Scientist: The target is PurS, a subunit of phosphoribosylformylglycinamidine synthase from Lactobacillaceae. Its site spans an acidic helix, the loop before it and a nearby strand.

The target sequence: MATVKVLVNFKKSIIDVQGQEVEKIADGMGFKSIEAIRIGKYFEIDISDNTDNEEEIISELSEKLLINPNLEEFTILEER

The starting antibody Fv: VH: QVQLVESGGGVVQPGRSLRLSCAASGFKIKKYRMHWVRQAPGKGLEWVAVIRHKRGRTYYADSVKGRFTISRDNSKNTLYLQMNSLRAEDTAVYYCARSDFRVGSHPTFEVIWGQGTMVTVSS VL: DIQMTQSPSTLSASVGDRVTITCRASQSVLSLLAWYQQKPGKAPKLLIYKASNLQSGVPLRFSGSGSGTEFTLTISSLQPDDFATYYCQQLFSGYTFGQGTKVEIK

Structure prediction before any mutation:
């Protein structure tokens, strides 16, 4: 059993509305040196490791299911 | 300069053993999937084996399982293929190759090949 | 092992022709498929990865399509440099190659 970890964020060109709302609240609380707050999603996916390409398979899953490819991008977190 | 140089090929009789070496330079083999790929004279490419960077796991083509062993020595930066119980159909040029498939929203793929070493199995 | 079957085995074409080579997998390989070009005495050259991504430095006349079990390499206008043997390779489970397609001058 292998665990593959996927981080999903908005593309840099896309406005992160939730992140902007958190920025506004933080500013109101006195956190004045914060330049930006961005919010993402994190997936931990267990996959049978009887192949040597589990990350490539999960990359296909991420591209087709886990992200909206018009708005988001993803990174597969590697263990090296 | 990234480079792969195979050695250890030769002429051997059926049933004998031979060990191929692939010396890597310009990168650390422990960080990449490393492959052996063979090509019989006038024939197509045949994948033989891979050793992956994670946990050193190995995978083999059905045609060589139980007879061939891929291994590496990270301190010598060298990939090996131990070929036992050789058969005439194992006659081929043997290439080592490094593959690097970077996943994510911006995937890339690179393959680096050695020059090959010839193995001839004949009586 | 996943069997990869290319068709045709040999293809005769003229400069300027549109060339189509197919590759069928014995089971789904998702989009995890690469295409290579090989000339005699040379190591294979990667053309396409992940079914449809053109490798850097490869002419735009090459394109790839497909997913699952059926894949196509297309050369939109064959050039003299394109007479070679072409291989598909699945990267899903193992790394099996198709048997190759030789593209010859007519």
């Amino acid at each position: 059993m292998a665990t593959v970890k996927v981080l999903v964020n908005f593309k840099k060109s896309i406005i992160d509305v939730q992140g902007q709302e958190v920025e506004k609240i933080a500013d109101g609380m006195g956190f004045k040196s914060i330049e930006a707050i961005r919010i993402g999603k994190y997936f931990e996916i267990d996959i049978s490791d009887n192949t040597d390409n589990e990350e490539e398979i999960i990359s296909e899953l991420s591209e087709k299911l886990l992200i909206n490819p018009n708005l988001e991008e993803f990174t597969i977190l590697e263990e090296r | 300069q990234v480079q792969l140089v195979e050695s250890g090929g030769g002429v051997v009789q059926p049933g004998r053993s031979l060990r191929l070496s692939c010396a890597a330079s310009g990168f650390k083999i422990k960080k990449y999937r490393m492959h052996w790929v063979r090509q019989a004279p006038g024939k197509g490419l045949e994948w033989v084996a891979v050793i992956r960077h994670k946990r050193g796991r190995t995978y083999y083509a059905d045609s060589v399982k139980g007879r061939f062993t891929i291994s590496r020595d990270n301190s010598k930066n060298t990939l090996y293929l131990q070929m036992n119980s050789l058969r005439a159909e194992d006659t081929a040029v043997y290439y080592c190759a490094r593959s690097d498939f970077r996943v994510g929203s911006h995937p890339t793929f690179e393959v680096i090949w050695g020059q090959g070493t010839m193995v001839t199995v004949s009586s | 092992d996943i069997q990869m079957t290319q068709s045709p085995s040999t293809l005769s074409a003229s400069v300027g022709d549109r060339v189509t080579i197919t590759c069928r997998a014995s089971q789904s390989v998702l989009s995890l498929l690469a295409w290579y070009q090989q000339k005699p005495g040379k190591a294979p050259k990667l053309l396409i990865y992940k079914a449809s991504n053109l490798q850097s430095g490869v002419p735009l006349r090459f394109s790839g399509s497909g997913s699952g079990t059926e894949f196509t390499l297309t050369i939109s206008s064959l050039q003299p440099d394109d007479f070679a043997t072409y291989y598909c390779q699945q990267l899903f489970s193992g790394y099996t190659f198709g048997q190759g397609t030789k593209v010859e001058i007519k």

Colleague: All structures and binding effects here are computed, not measured. H: and L: mark the antibody's heavy and light chains, numbered sequentially, and unprefixed residues are the target's. Each mutant is compared with the template, the best design so far.

Scientist: What does isoleucine in place of both H:Asp100 and H:Phe101 do?

Colleague: The predicted effect is about neutral, so the template stays. In CDR-H3, position 100 makes no lasting contact either way, and H:Ile101 rests against Glu56 as the phenylalanine does.

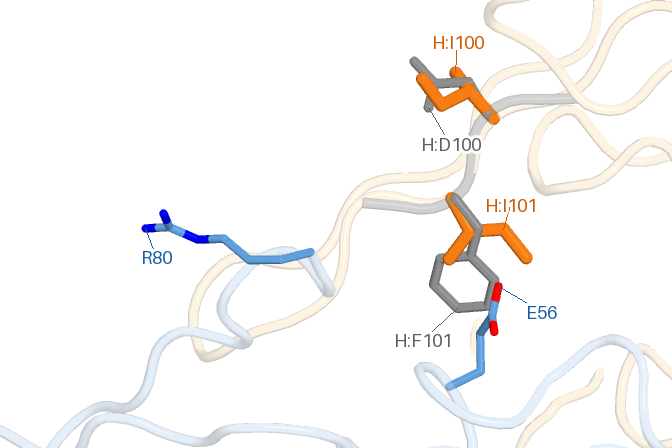
Isoleucines at H:100 and H:101 near Glu56 and Arg80, with old side chains gray, new ones orange and target residues blue. Throughout, dashed lines are the polar contacts of just the one model drawn; the discussion ignores those that don't recur across predictions.

Scientist: And arginine in place of H:His53, aspartate of H:Phe101, isoleucine of L:Phe92 and glutamate of L:Tyr95?

Colleague: The predicted effect is negative, with no reliable binding geometry. In the template, H:Phe101 lies against Glu56 and L:Tyr95 hydrogen-bonds to Asp52, so the new acids may meet repulsion.

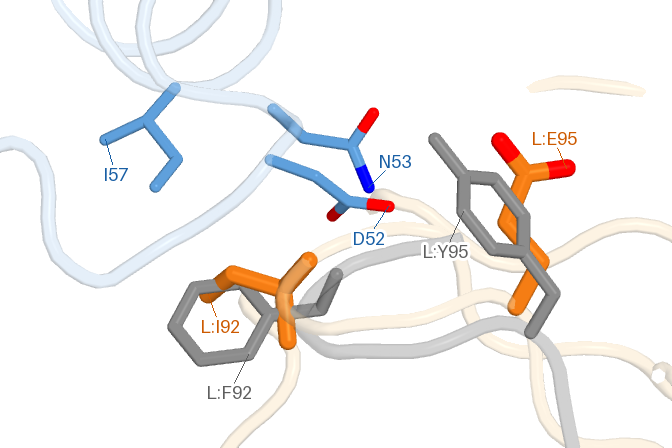
Isoleucine at L:92 and glutamate at L:95, with Asp52, Asn53 and Ile57.

Scientist: What about asparagine in place of H:Arg57, arginine of L:Leu30 and histidine of L:Phe92?

Colleague: Strongly negative, by prediction, and the complex is uncertain. Asparagine cannot keep the CDR-H2 salt bridge to Asp49, and both hydrophobic side chains covering Ile57 turn polar. Either could matter.

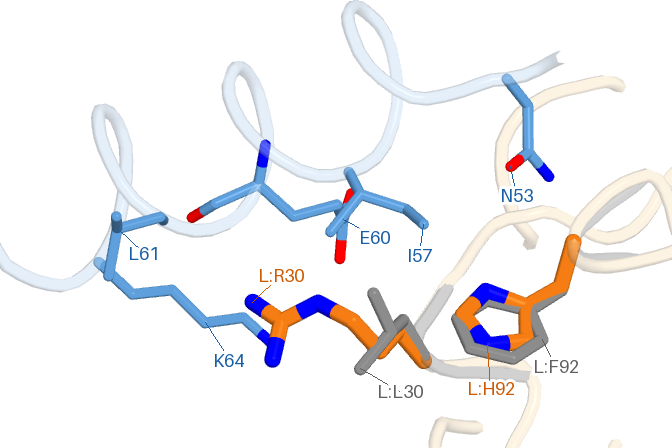
Arginine at L:30 and histidine at L:92, overlaid on the template's pose near Ile57 and Glu60.

Scientist: How does glycine in place of L:Leu30 fare, with histidine in place of L:Tyr95?

Colleague: Here the predicted effect is positive, and this becomes the template. Glycine gives up CDR-L1 packing on Ile57 and Glu60. In CDR-L3, L:His95 hydrogen-bonds to Asp52's backbone as well as the side chain that tyrosine reaches. H:Arg33 and H:Arg52 gain salt bridges to Glu55, while H:Lys54 loses its own. A firmer hold on these acids may help, though neither substitution is tested alone.

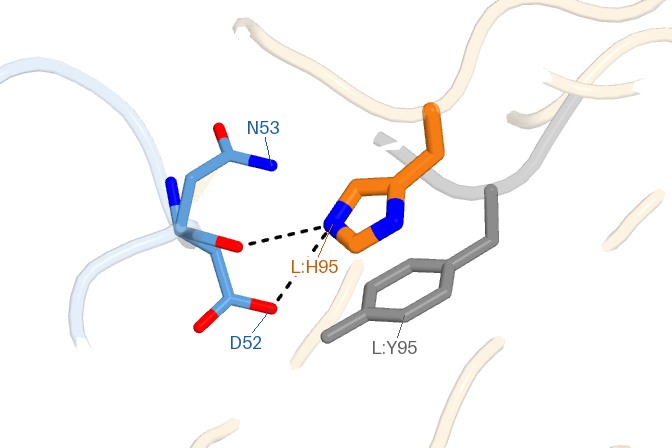
Histidine at L:95 beside Asp52 and Asn53.

Scientist: Suppose aspartate goes in place of H:His35, proline of H:Val50, histidine of L:Ser31 and tryptophan of L:Leu91?

Colleague: A large negative effect is predicted, without a dependable pose. The template's H:His35 and H:Val50 border Asp52, where another acid is probably unwelcome. Larger side chains might also disturb the hydrogen bonds from L:Ser31 to Glu60 and L:Leu91 to Asn53.

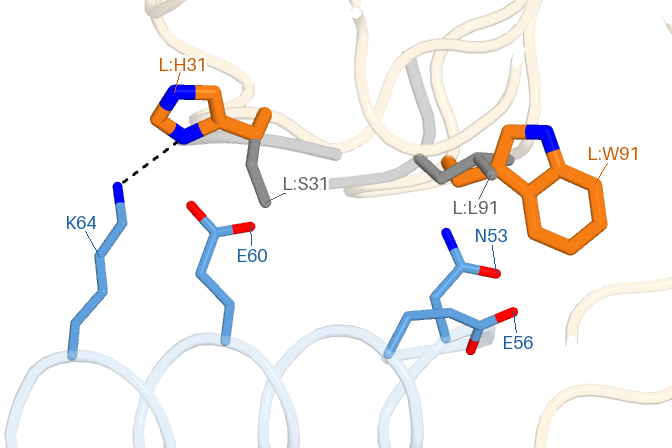
Histidine at L:31 and tryptophan at L:91, with Asn53, Glu56 and Glu60.

Scientist: Take tyrosine in place of H:Pro107, isoleucine of L:Ser31 and arginine of L:Lys50.

Colleague: The prediction is strongly negative, and the placement is unresolved. Isoleucine lacks the serine hydroxyl that bonds to Glu60. Arginine keeps the charge that CDR-L2 offers Glu63, but it and the tyrosine may crowd the helix.

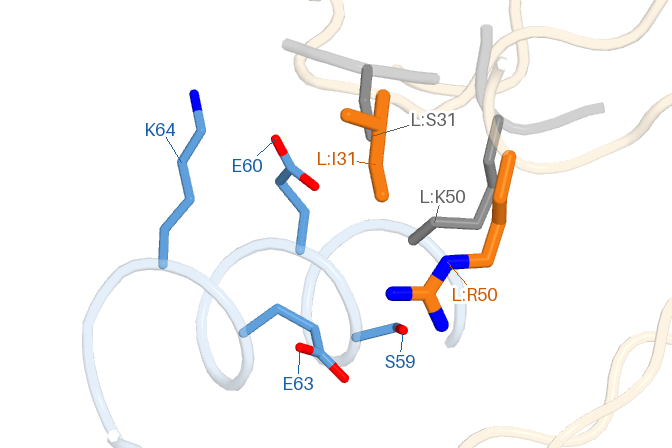
Isoleucine at L:31 and arginine at L:50, with Ser59, Glu60 and Glu63.

Scientist: What follows from tyrosine in place of H:Arg57, leucine of H:Phe101 and serine of L:Gly94?

Colleague: A markedly negative predicted effect. H:Tyr57 touches Asp49 without a salt bridge, and H:Leu101 covers only Glu56, where the ring also reaches Glu55 and Ser59. The backbone bond at L:94 moves from Asn53 to Asp52. H:Arg33 loses its bridges to Asp52 and Glu55, which new bridges elsewhere apparently cannot offset.

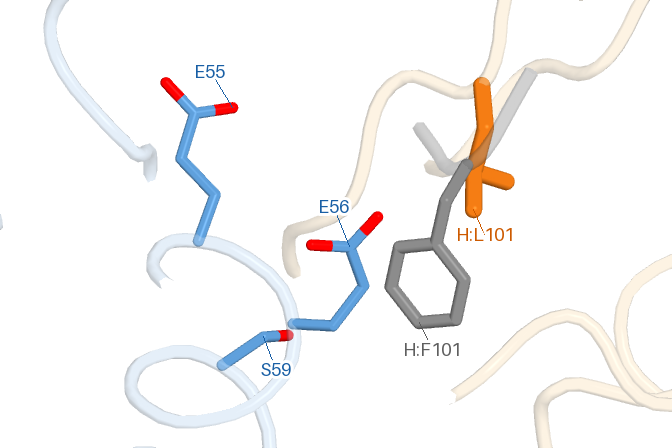
Leucine at H:101 with Glu55, Glu56 and Ser59.

Scientist: And lysine in place of both H:Arg33 and H:Arg57, plus glycine in place of H:Pro107?

Colleague: The predicted effect is positive, and all three enter the template. In CDR-H1, H:Lys33 keeps the salt bridges to Asp52, Glu55 and Glu56, though it drops a backbone bond. H:Lys57 keeps its bridge to Asp49 and adds a bond to that backbone. H:Gly107 makes no lasting contact. Preserving charge plausibly suits these acids, but the source of the gain is unclear.

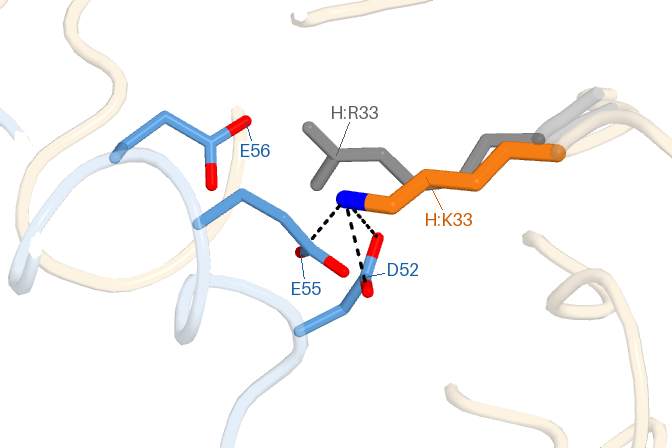
Lysine at H:33 with Asp52, Glu55 and Glu56.

Scientist: What of serine in place of H:Val103, alanine of L:Phe92 and aspartate of L:Ser93?

Colleague: That gives a negative predicted effect. H:Ser103 bonds to Glu55's backbone and still touches Ile76, but loses valine's packing on Ser59 and Phe74. L:Asp93 bonds to Thr51, while L:His95 loses its bond to Asp52's backbone. L:Ala92 only grazes Ile57, so lost hydrophobic cover may be the cost.

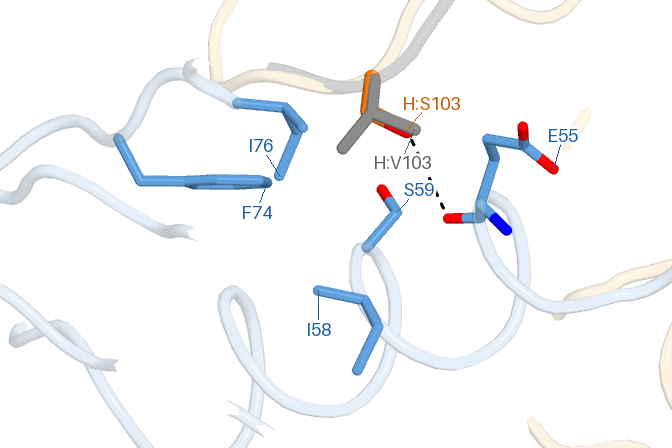
Serine at H:103 with Glu55, Ser59, Phe74 and Ile76.

Scientist: Consider arginine in place of H:Tyr59, aspartate of H:Gly104, valine of H:His106 and serine of L:Gly94.

Colleague: The effect is predicted to be strongly negative, with no trustworthy complex. The CDR-H2 tyrosine lies along the loop from Asp49 to Asp52, a fit arginine may not reproduce, and H:Asp104 would bring an acid near Glu63.

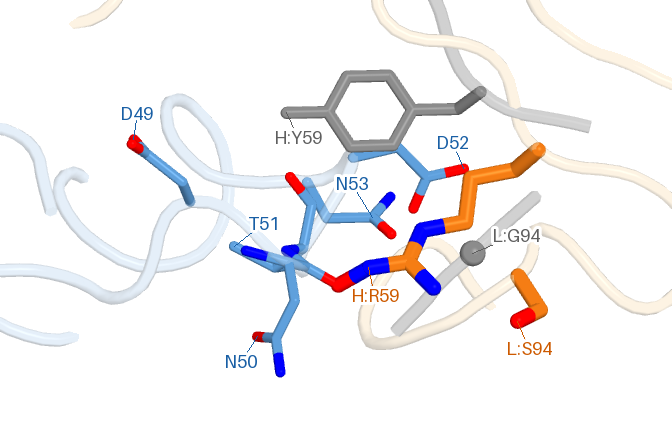
Arginine at H:59 and serine at L:94 by the loop from Asp49 to Asn53.

Scientist: How about proline in place of H:Arg102, serine of H:Val103, threonine of L:Asn53 and tryptophan of L:Phe92?

Colleague: The prediction is positive, making this the template. H:Ser103 trades valine's packing for a backbone-to-backbone hydrogen bond with Ile76 on the strand. H:Pro102 only brushes Ser59 but may stiffen CDR-H3. L:Trp92 keeps Ile57 covered, L:53 stays out of contact, and H:Lys54 gains packing on Glu79 and Arg80. The same serine appears in a poorer mutant, so its neighbors probably matter.

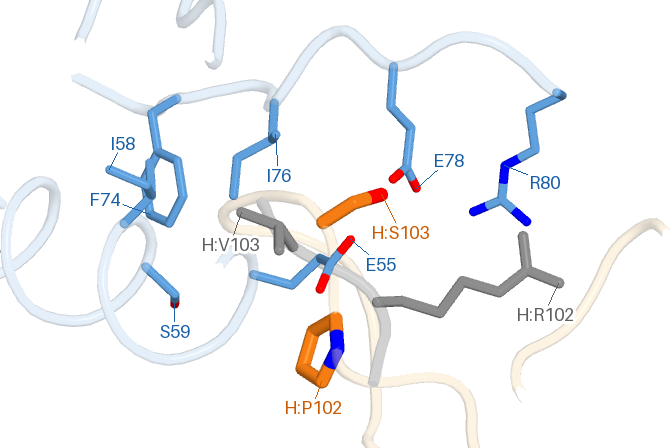
Proline at H:102 and serine at H:103, with Ser59, Phe74 and Ile76.

Scientist: And tyrosine in place of L:Leu32, glutamate of L:Leu91 and glutamine of L:Ser93?

Colleague: The predicted effect is heavily negative, and no convincing pose emerges. Both leucines lie against Glu56, and L:Leu32 also meets Ile57 and Glu60. Glutamate there risks repulsion, and tyrosine may be too large.

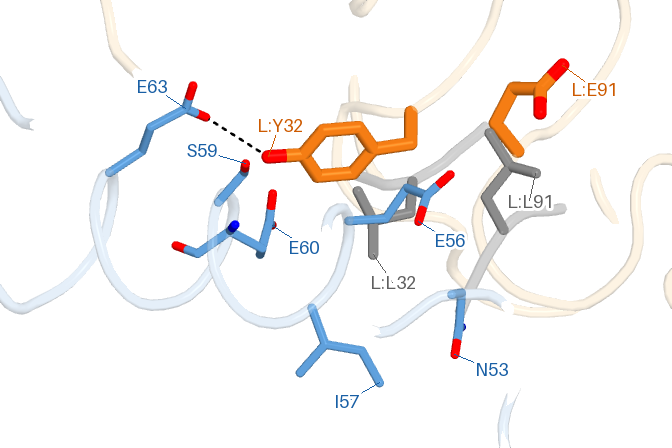
Tyrosine at L:32 and glutamate at L:91, with Glu56, Ile57 and Glu60.

Scientist: What happens with histidine in place of H:Val50 and phenylalanine in place of L:Lys50?

Colleague: A large negative effect is predicted. H:His50 replaces packing on Asp52 with a hydrogen bond, and L:Phe50 lies against Glu56, Ser59 and Glu60. But the lysine's salt bridge to Glu63 goes, as does that of H:Arg52 to Asp52, suggesting that charge pairing outweighs the new contacts.

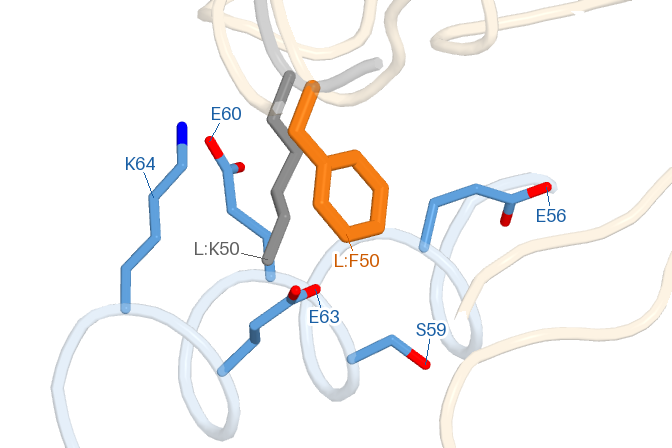
Phenylalanine at L:50 near Glu60 and Glu63, with the template overlaid on the mutant's pose.

Scientist: Take histidine in place of H:Phe101, serine of H:Gly104, and tyrosine of both L:Gly30 and L:Ser31.

Colleague: Strongly negative in the prediction, with the docking uncertain. Two large rings may not fit where L:Ser31 bonds to Glu60 and Lys64, and histidine makes the packing residue at H:101 more polar.

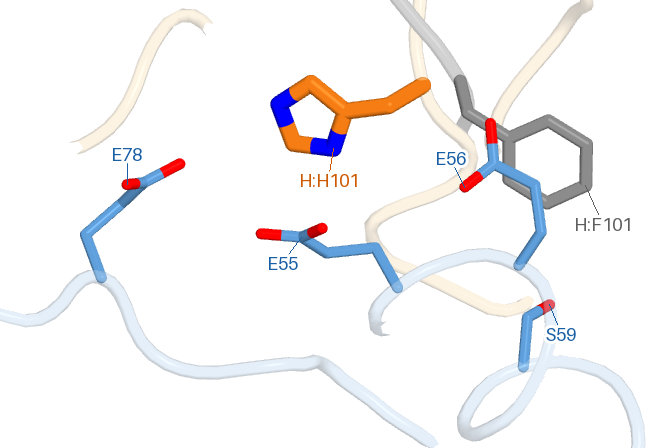
Histidine at H:101 with Glu55, Glu56 and Ser59.

Scientist: What about asparagine in place of H:Phe101, leucine of H:Ser105 and threonine of L:Ser31?

Colleague: The predicted effect is very negative, with no settled arrangement. Asparagine removes the ring lying on the helix. H:Ser105 bonds to Phe74's backbone through both its own backbone and its hydroxyl, which leucine lacks. The threonine's share is unknown.

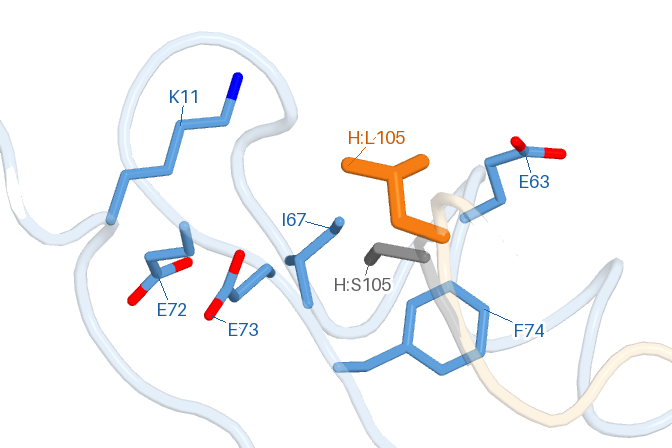
Leucine at H:105 near Glu73 and Phe74.

Scientist: And isoleucine in place of H:Tyr59, leucine of H:Ser103 and valine of H:Gly104?

Colleague: These have a strongly negative predicted effect. H:Leu103 keeps the Ile76 bond and adds packing, and H:Val104 meets Thr75. However, H:Ile59 retains only Asp52 of tyrosine's loop contacts, and H:Lys33 loses its bridge to Asp52. A loosened hold on the loop may be responsible.

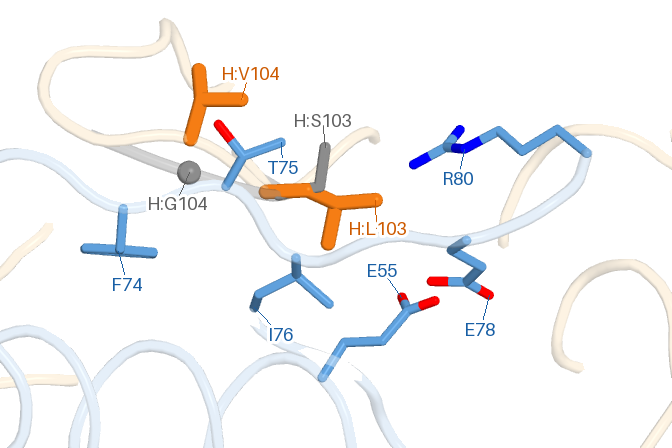
Leucine at H:103 and valine at H:104, with Glu55, Thr75 and Ile76.

Scientist: How does glutamate in place of H:Asp100 fare, with glycine in place of L:Leu91?

Colleague: Its predicted effect is negative. H:Glu100 just reaches Glu56, a like charge. L:Gly91 keeps the backbone bond to Asn53 but loses leucine's packing on Glu56, and neighboring contacts with the helix thin out.

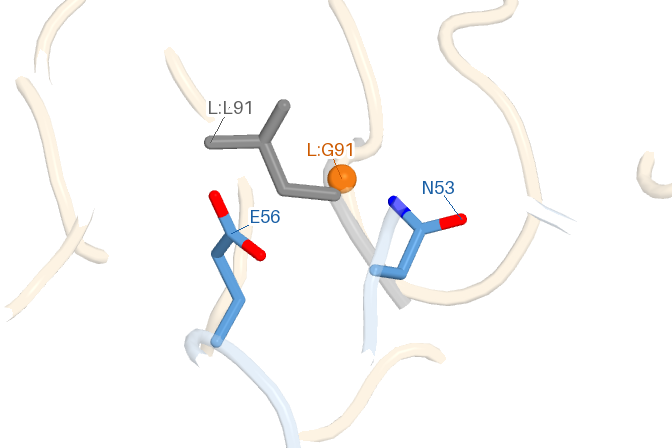
Glycine at L:91 with Asn53 and Glu56.

Scientist: Which design is best overall?

Colleague: The template carrying H:Lys33, H:Lys57, H:Pro102, H:Ser103, H:Gly107, L:Gly30, L:Thr53, L:Trp92 and L:His95. It is predicted to be far better than the start, with a confidently modelled interface.

Its sequences: VH: QVQLVESGGGVVQPGRSLRLSCAASGFKIKKYKMHWVRQAPGKGLEWVAVIRHKRGKTYYADSVKGRFTISRDNSKNTLYLQMNSLRAEDTAVYYCARSDFPSGSHGTFEVIWGQGTMVTVSS VL: DIQMTQSPSTLSASVGDRVTITCRASQSVGSLLAWYQQKPGKAPKLLIYKASTLQSGVPLRFSGSGSGTEFTLTISSLQPDDFATYYCQQLWSGHTFGQGTKVEIK

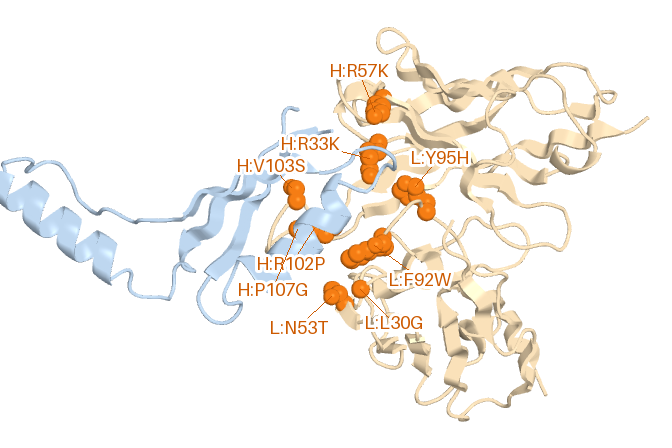
The final complex, with the target pale blue, the binder pale orange and substituted side chains as orange spheres.

Scientist: So what does this target want from a binder?

Colleague: The predictions favor positive charges paired with its acids: H:Lys33 and H:Arg52 around Asp52 and Glu54 to Glu56, H:Lys57 at Asp49, and L:Lys50 at Glu63. They favor tyrosine at H:59 along the loop, histidine at L:95 bonding to Asp52, and hydrophobic side chains at H:101, L:32, L:91 and L:92 against the helix, with an aromatic ring over Ile57. Serine suits L:31 and H:105, and the CDR-H3 backbone pairs with Phe74 and Ile76.

They disfavor new acids facing this surface, lost salt bridges, extra bulk at L:31, and trimming the side chains at H:59, L:91 or L:92. Every mutant combines substitutions, so each preference for a single position remains an inference.